# Substitutions in a minibinder against ribosome hibernation promoting factor

The target was ribosome hibernation promoting factor from Aerophobetes bacterium.

Target sequence: MMKIEVSGIHVPIQEEVDKHIRKKVEKLTKYLDRIVSAKVILKMQRETYITEINVLGNRTSIHGEGTSEDLHVSIDRAVDKVRRQVRKVKEKLKSHKHRARLAEERMSFKDESLPGARSEVIHITRQIAKPMNLDEATMQLDLSRDKFLVFVNAATEQVNVIYKMTSGGYGLIEPQL

Starting binder sequence: GEEEEEEFPLSEEDMKDFEELLKNPGENDPEVIERIFQLLIKMALALGYQSISANTDDPKEILKLLKKLWEEMQEENQ

Predicted structure:
């Protein structure tokens, strides 16, 4: 059971809307193991509803936003975007693990990015970041003994942190605005 | 298109959070871990878009990393 916080900015949160949101967000927990909380913000600007959803798990932070002239549609769009992000991250992590294992079995993948350090000592690699997408960042994290990686996300041009969750899987942290 | 202000890599709120975390580093709360990583992002930006990795998920060790980075930021501002 996770905490779900629903708040409105110029939008009254009626019981039906509250139940609808909680049901949709609860289903997202099936894709992210051990979600701790979800924060949903409903806003109205002029005649447009904006629903923002921030899902926090054990080191996972995913944000989705939906916009519509219909409140329920804005909620559904936000949920769908979060769901897509969750599934995308989860499938990439699974596919990346599978692909990396297969590469090791058939031929040595040309992966010189591993520092080779045995993980007993805290080792810090610092260099000017080369942008990489989530697949590349996840692969680097999987192939190393590191528990987190600060990198420049090529898709957003923002610094992100990707990290291994204690429950298994990966979390992504994006800069707050 | 306005001229950007001097961007502090850490806000006053961030610095208060950092100091509090240094005093009480032993919690494994999800909020604490996320806050630590948010600070790490800001410090990496301030130090020139650093790619940083480490072989620990222990908040105490990550806070040592943050402390080291913060000290480097202070030396650059001398």
């Amino acid at each position: 059971m996770m905490k779900i916080e629903v708040s409105g900015i110029h939008v009254p949160i009626q019981e039906e809307v509250d139940k609808h949101i909680r049901k949709k967000v609860e289903k997202l927990t099936k894709y992210l193991d051990r979600i701790v909380s979800a924060k949903v913000i409903l806003k109205m600007q002029r005649e447009t509803y904006i629903t923002e959803i921030n899902v926090l798990g054990n080191r996972t932070s995913i944000h989705g936003e939906g916009t519509s002239e219909d409140l329920h549609v804005s909620i559904d769009r936000a949920v769908d975007k979060v769901r897509r992000q969750v599934r995308k991250v989860k499938e990439k992590l699974k596919s990346h693990k599978h692909r990396a294992r297969l590469a090791e079995e058939r031929m040595s993948f040309k992966d010189e990015s591993l520092p080779g350090a045995r993980s007993e000592v805290i080792h810090i690699t610092r260099q000017i970041a080369k942008p990489m997408n989530l697949d590349e960042a996840t692969m680097q994290l999987d192939l190393s003994r590191d528990k987190f990686l600060v990198f420049v996300n090529a898709a957003t041009e923002q610094v992100n942190v990707i990290y291994k969750m204690t429950s298994g899987g990966y979390g992504l942290i994006e800069p707050q605005l | 298109g306005e001229e950007e202000e001097e961007e502090f890599p850490l806000s006053e709120e961030d610095m208060k959070d950092f100091e509090e975390l240094l005093k009480n580093p032993g919690e494994n709360d999800p909020e604490v871990i996320e806050r630590i990583f948010q600070l790490l992002i800001k410090m990496a930006l301030a130090l020139g878009y650093q790619s940083i990795s480490a072989n620990t998920d222990d908040p105490k060790e990550i806070l040592k990393l943050l402390k080291k980075l913060w000290e480097e930021m202070q030396e650059e501002n001398q």

All structures and changes in binding described here were computed, not measured.

## Design 1: S51T

There was reason to expect that S51T made binding neither stronger nor weaker, so the starting binder remained the running best. In the binder's strand, Ser51 paired backbones with target Gln127, touched target Ala129 and hydrogen-bonded to the backbone of target Val150. Threonine, which adds a methyl group, kept only the backbone pairing in a shifted pose. The other contacts were apparently dispensable or compensated for.

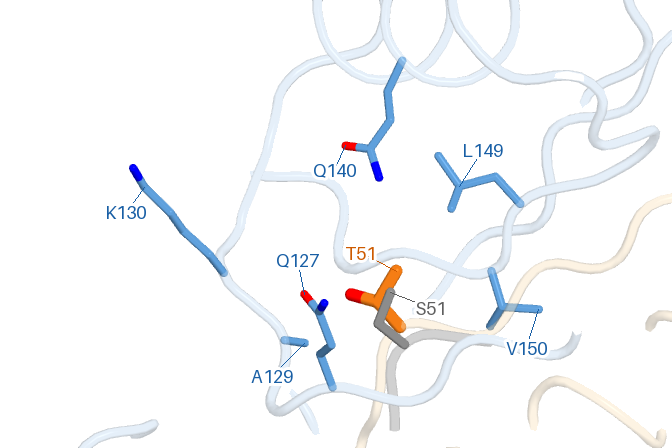
S51T, with the old side chain in gray, the new one in orange and target residues including Gln127, Ala129 and Val150 in blue. Dashes in these pictures mark polar contacts in a single prediction; the text follows the consensus of the predictions, so the two can differ.

## Design 2: R35Y, I52R and E72Q

R35Y, I52R and E72Q together were flagged as probably far looser than the running best in predicted binding, and were dropped. Binder Arg35, in helix 2, had no steady target partner. Binder Ile52, in the strand, had both paired backbones with and rested against target Val150, while binder Glu72, in helix 3, had formed a salt bridge with target Arg126. The variant could not be placed reliably. A long, charged arginine beside a hydrophobic valine was a plausible cause, but this design did not separate the three substitutions.

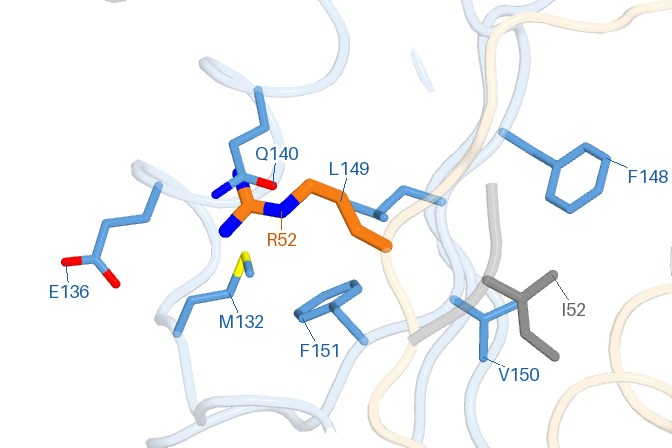
I52R laid onto the earlier pose, near target Phe148, Leu149 and Val150.

## Design 3: T56W

Against the target, the T56W variant was predicted to perform far worse than the running best, and threonine stayed. Binder Thr56 sat in the loop after the strand, against target Ile122. With tryptophan there, no dependable binding arrangement emerged, suggesting that the loop could not accommodate a large indole ring.

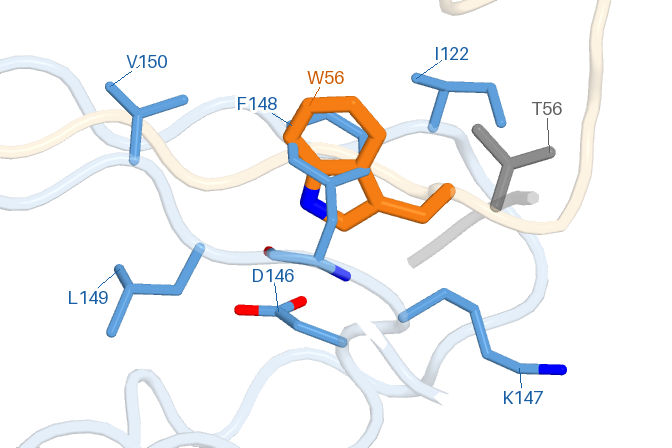
T56W laid onto the earlier pose, near target Ile122, Asp146 and Lys147.

## Design 4: L45N

There was reason to expect that L45N strengthened binding, and it became the running best. Binder Leu45, in helix 2, had leaned on target Val159, and asparagine kept that contact. Elsewhere, binder Ser51 gained packing against target Gln127. The position evidently did not need a hydrophobic side chain, although these small contact changes did not clearly explain the gain.

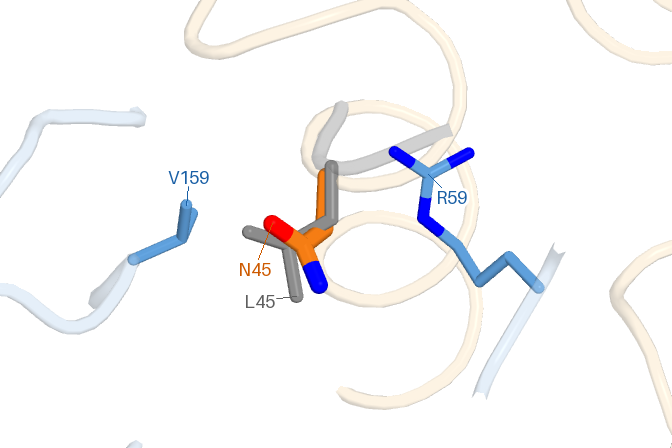
L45N with target Arg59 and Val159.

## Design 5: Y49P

The prediction flagged Y49P as probably tighter than the running best, and it was carried forward with L45N. Binder Tyr49, in the loop entering the strand, had made a backbone hydrogen bond with target Ala129. Proline preserved it and also nestled against target Ala129 and Val152, though binder Ser51 lost its recent packing against target Gln127. Proline can still accept a hydrogen bond through its carbonyl, and its ring may have stiffened the loop while supplying a compact nonpolar surface.

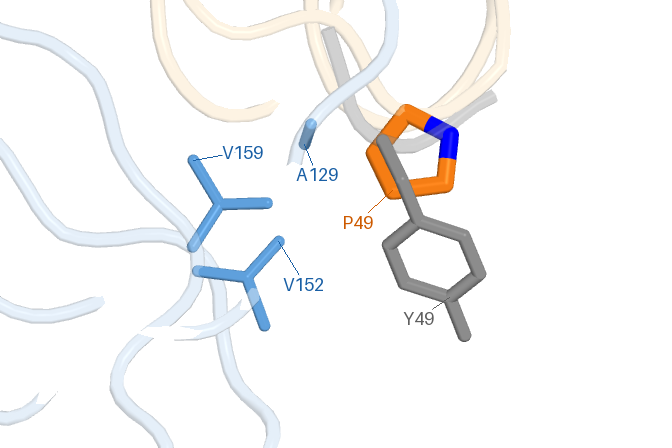
Y49P with target Ala129, Val152 and Val159.

## Design 6: F8K

In the computed comparison, the F8K variant performed on par with the running best and was not kept. Binder Phe8 lay in a loop near the N-terminus, and neither it nor lysine held a steady target contact. That probably explained why trading an aromatic ring for a positive charge mattered so little.

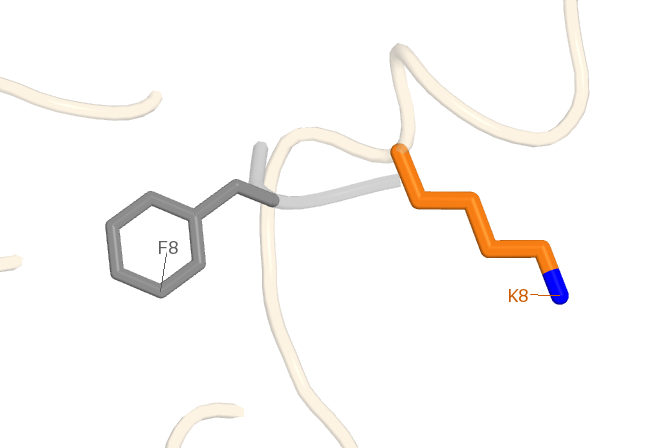
F8K, with no target residue close enough to be drawn.

## Design 7: S51W

S51W was expected to make binding far weaker, so serine stayed. Tryptophan still touched target Ala129 and reached target Met132, Gln140 and Leu149. However, the hydrogen bonds to the backbones of target Gln127 and Val150 disappeared, as did the contact between binder Glu61 and target Ile122. The tolerated threonine had preserved the pairing with target Gln127, so the likely problem was bulk disturbing the strand's alignment, which extra side-chain contact could not offset.

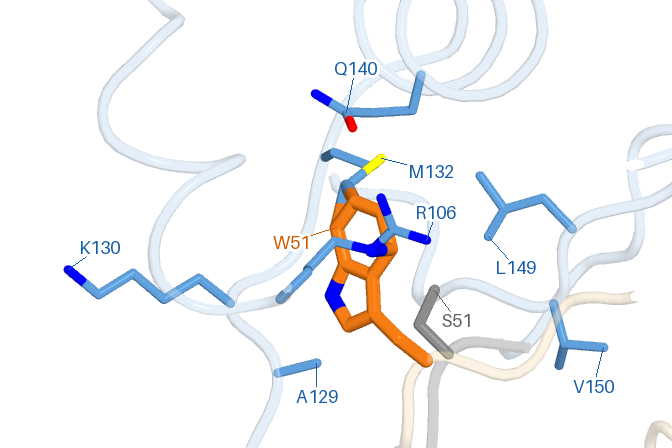
S51W with target Ala129, Met132, Gln140 and Leu149.

## Design 8: E31D, Q50E and E76L

E31D, Q50E and E76L were flagged as probably tighter in predicted binding, and all three joined the running best. In the strand, binder Gln50 had hydrogen-bonded to target Arg126. Glutamate, similar in size but negatively charged, made a salt bridge there and also lay against target Leu102. Binder position 31, in helix 2, had no steady target contact before or after, while the binder's new Leu76, in helix 3, just grazed target His98.

The salt bridge was the most appealing explanation, but the pose also moved, and none of these substitutions was tested alone.

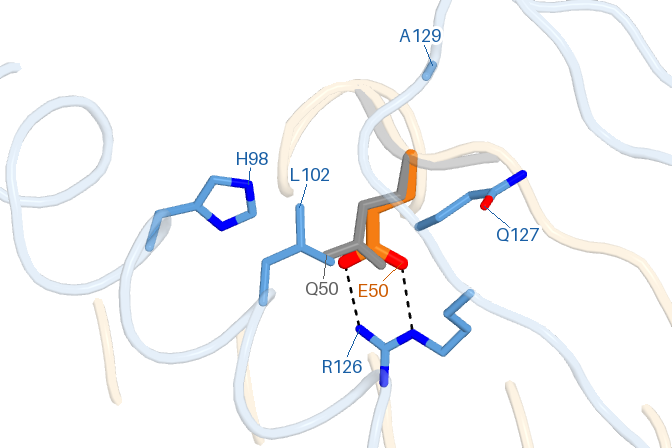
Q50E with target His98, Leu102 and Arg126.

## Design 9: L40Y

The L40Y variant was predicted to perform far worse than the running best and was discarded. From helix 2, binder Leu40 had fitted against target Phe148 and Val150, whereas the tyrosine variant had no reliable placement. A rigid ring tipped with a hydroxyl probably suited this hydrophobic patch poorly in shape, and perhaps in polarity too.

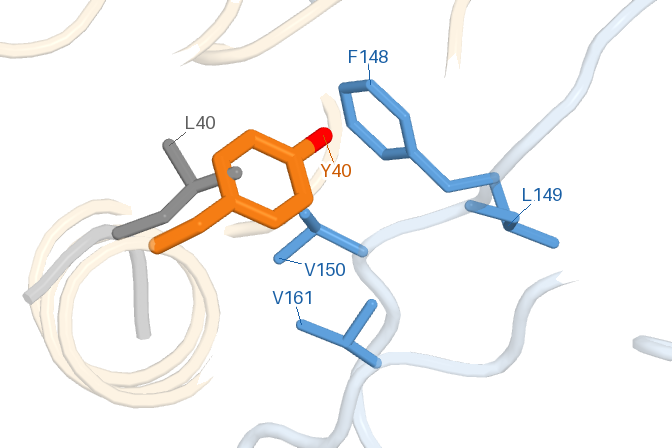
L40Y laid onto the earlier pose, near target Phe148, Val150 and Val161.

## Design 10: F37V

There was reason to expect that F37V made binding far weaker, and it was rejected. Binder Phe37, also in helix 2, had spanned target Phe148, Val161, Tyr163 and Ile173. With valine, the complex could not be modelled with confidence. Valine is hydrophobic too, but it was probably too short to cover that surface, and its branching is less favorable in a helix.

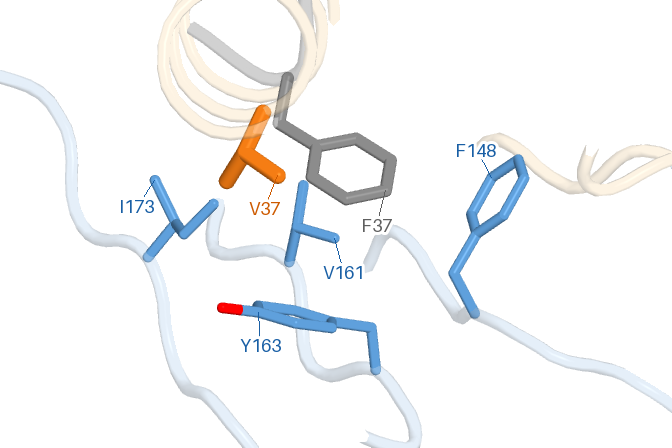
F37V laid onto the earlier pose, near target Phe148, Val161, Tyr163 and Ile173.

## Design 11: Q74K

The prediction marked Q74K as probably indistinguishable from the running best, which stayed unchanged. Neither glutamine nor lysine at this site in the binder's helix 3 engaged the target steadily. The pose shifted, but the added charge found no lasting partner.

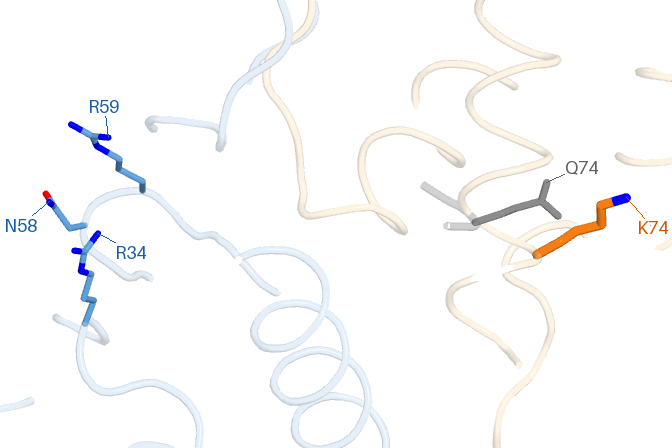
Q74K with target Arg34, Asn58 and Arg59.

## Design 12: L40F, G48L and W70Y

The variant with L40F, G48L and W70Y performed far worse than the running best in the prediction, and none was kept. Binder Phe40 retained leucine's contact with target Val150 but lost target Phe148. Binder Gly48, in a loop, had only brushed target His98, and leucine there met target Val159 instead. Binder position 70, in helix 3, stayed without a steady partner.

The pose moved, separating binder Ile41 from target Asn160 and costing binder Pro49 its packing against target Ala129 and Val152. Taken with L40Y, this hinted that aromatic rings fitted poorly at binder position 40, though either accompanying substitution could have done the damage.

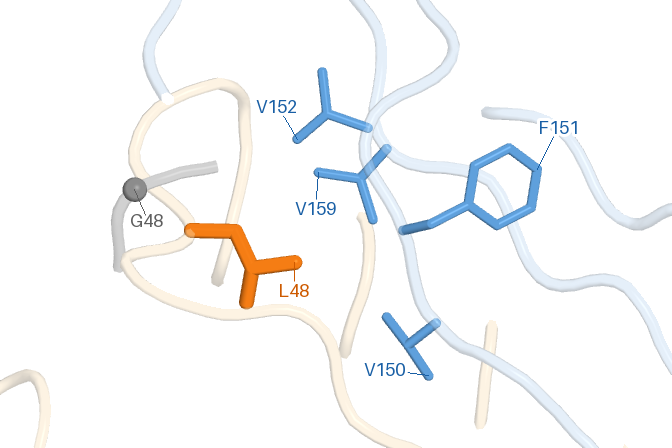
G48L with target Val150, Phe151, Val152 and Val159.

## Design 13: L47D

L47D was expected to weaken binding greatly, so leucine stayed. Binder Leu47, at the end of helix 2, had rested against target His98 and hydrogen-bonded to it through its own backbone. The aspartate variant yielded no trustworthy complex. A short, charged side chain may have removed useful nonpolar packing or destabilized the end of the helix.

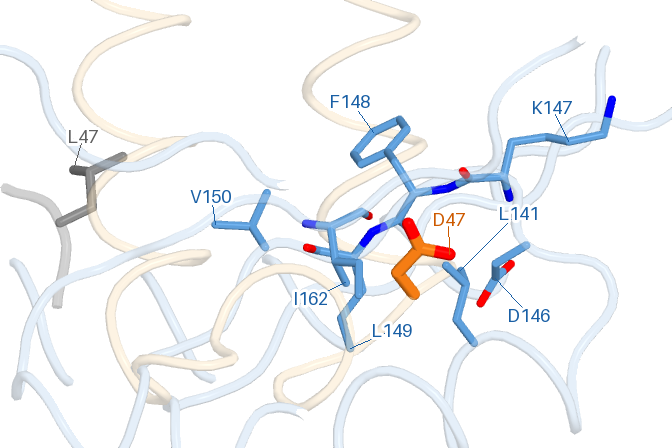
L47D laid onto the earlier pose, with target residues including Phe148, Leu149 and Val150.

## Design 14: E5D

E5D was flagged as probably no different from the running best in predicted binding, and was left out. It shortened an acidic side chain in the binder's N-terminal loop without changing the charge, and neither version made lasting contact with the target.

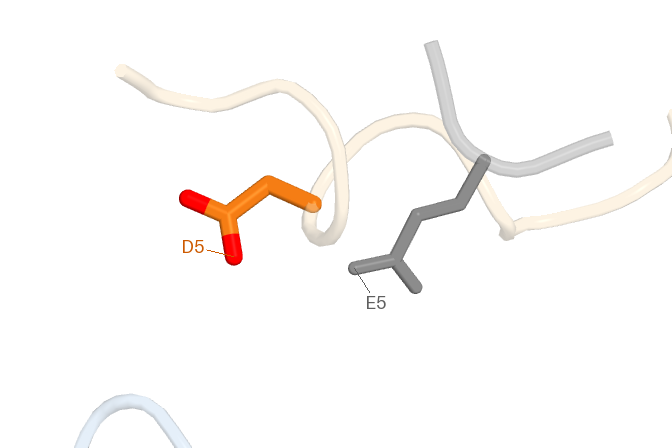
E5D, with no target residue near enough to be drawn.

## Design 15: F8D

Against the target, the F8D variant was computed to perform on par with the running best and was not adopted. Like phenylalanine and lysine, aspartate at this binder loop position had no steady target partner. The pose shifted and binder Leu69 lost contact with target Arg126, at no evident cost.

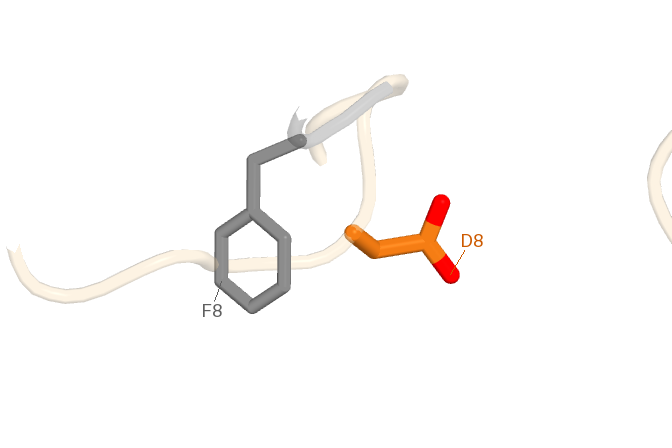
F8D, with no target residue within drawing range.

## Design 16: W70M

There was reason to expect that W70M made binding weaker, and tryptophan was retained. Neither side chain touched the target steadily, yet the pose changed. Binder Pro49 lost its backbone bond with target Ala129 and its packing against target Ala129 and Val152, while binder Ser51 gained a hydrogen bond to the backbone of target Gln127. The effect seemed indirect: the large ring in helix 3 may have supported the binder fold that positioned the loop.

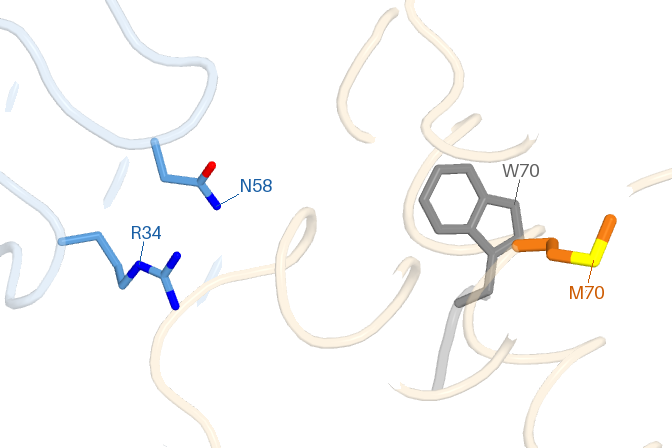
W70M with target Arg34 and Asn58.

## Design 17: E72Q

The prediction flagged E72Q as probably indistinguishable from the running best, so glutamate stayed. Binder Glu72, in helix 3, had formed a salt bridge with target Arg126 but sat near the like charge of target Glu105. Neutral glutamine hydrogen-bonded to target Arg126 and touched target Arg101. Salt bridges also appeared from binder Glu3 to target Arg83 and from binder Glu75 to target Arg101.

Lost attraction may have been balanced by reduced repulsion and the new contacts. This also pointed toward I52R or R35Y as the trouble in design 2, although the background sequence differed.

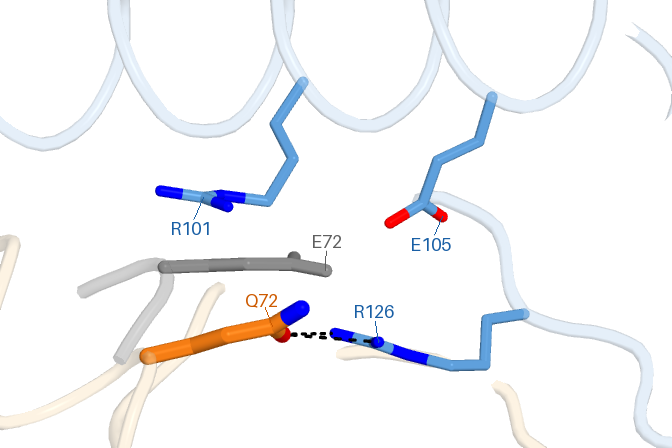
E72Q with target Arg101, Glu105 and Arg126.

## The overall best: E31D, L45N, Y49P, Q50E and E76L

Design 8 was the overall best. With these five substitutions it was predicted to bind far better than the starting binder, and its interface was modelled with confidence.

Final binder sequence: GEEEEEEFPLSEEDMKDFEELLKNPGENDPDVIERIFQLLIKMANALGPESISANTDDPKEILKLLKKLWEEMQELNQ

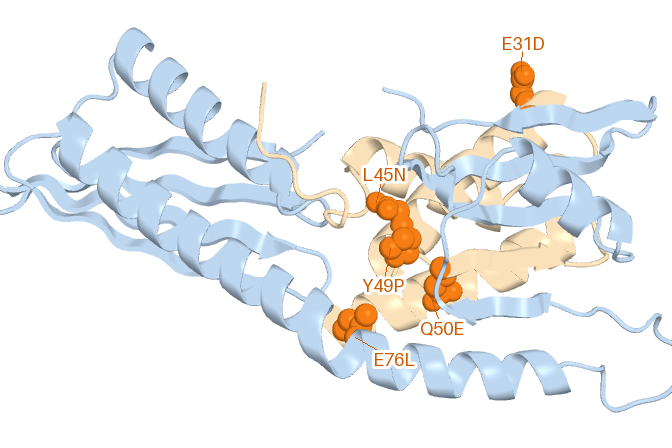
The whole final complex, with the target in pale blue, the binder in pale orange and side chains that differ from the start as orange spheres.

## What the target wanted from a binder

The predictions favored a closely fitted hydrophobic face on the binder's helix 2. Binder Phe37, Leu40 and Ile41 covered the target surface around Phe148, Val150, Val161 and Ile173, and binder Gln38, never varied, hydrogen-bonded to the target backbone nearby. Among the residues tried, the binder did best with a large aromatic at 37, leucine at 40 and 47, and asparagine at 45.

They also favored backbone pairing along binder residues 49 to 55, with proline at 49, a small serine or threonine at 51, and probably a hydrophobic residue at 52. Glutamate at binder position 50 complemented target Arg126, although its benefit was seen only in combination.

The binder changes to avoid were tryptophan at 51 or 56, tyrosine and possibly phenylalanine at 40, valine at 37 and aspartate at 47. Binder positions 5, 8, 72 and 74 tolerated the single substitutions tried without predicted gain, whereas binder Trp70 was worth keeping even without a steady target contact.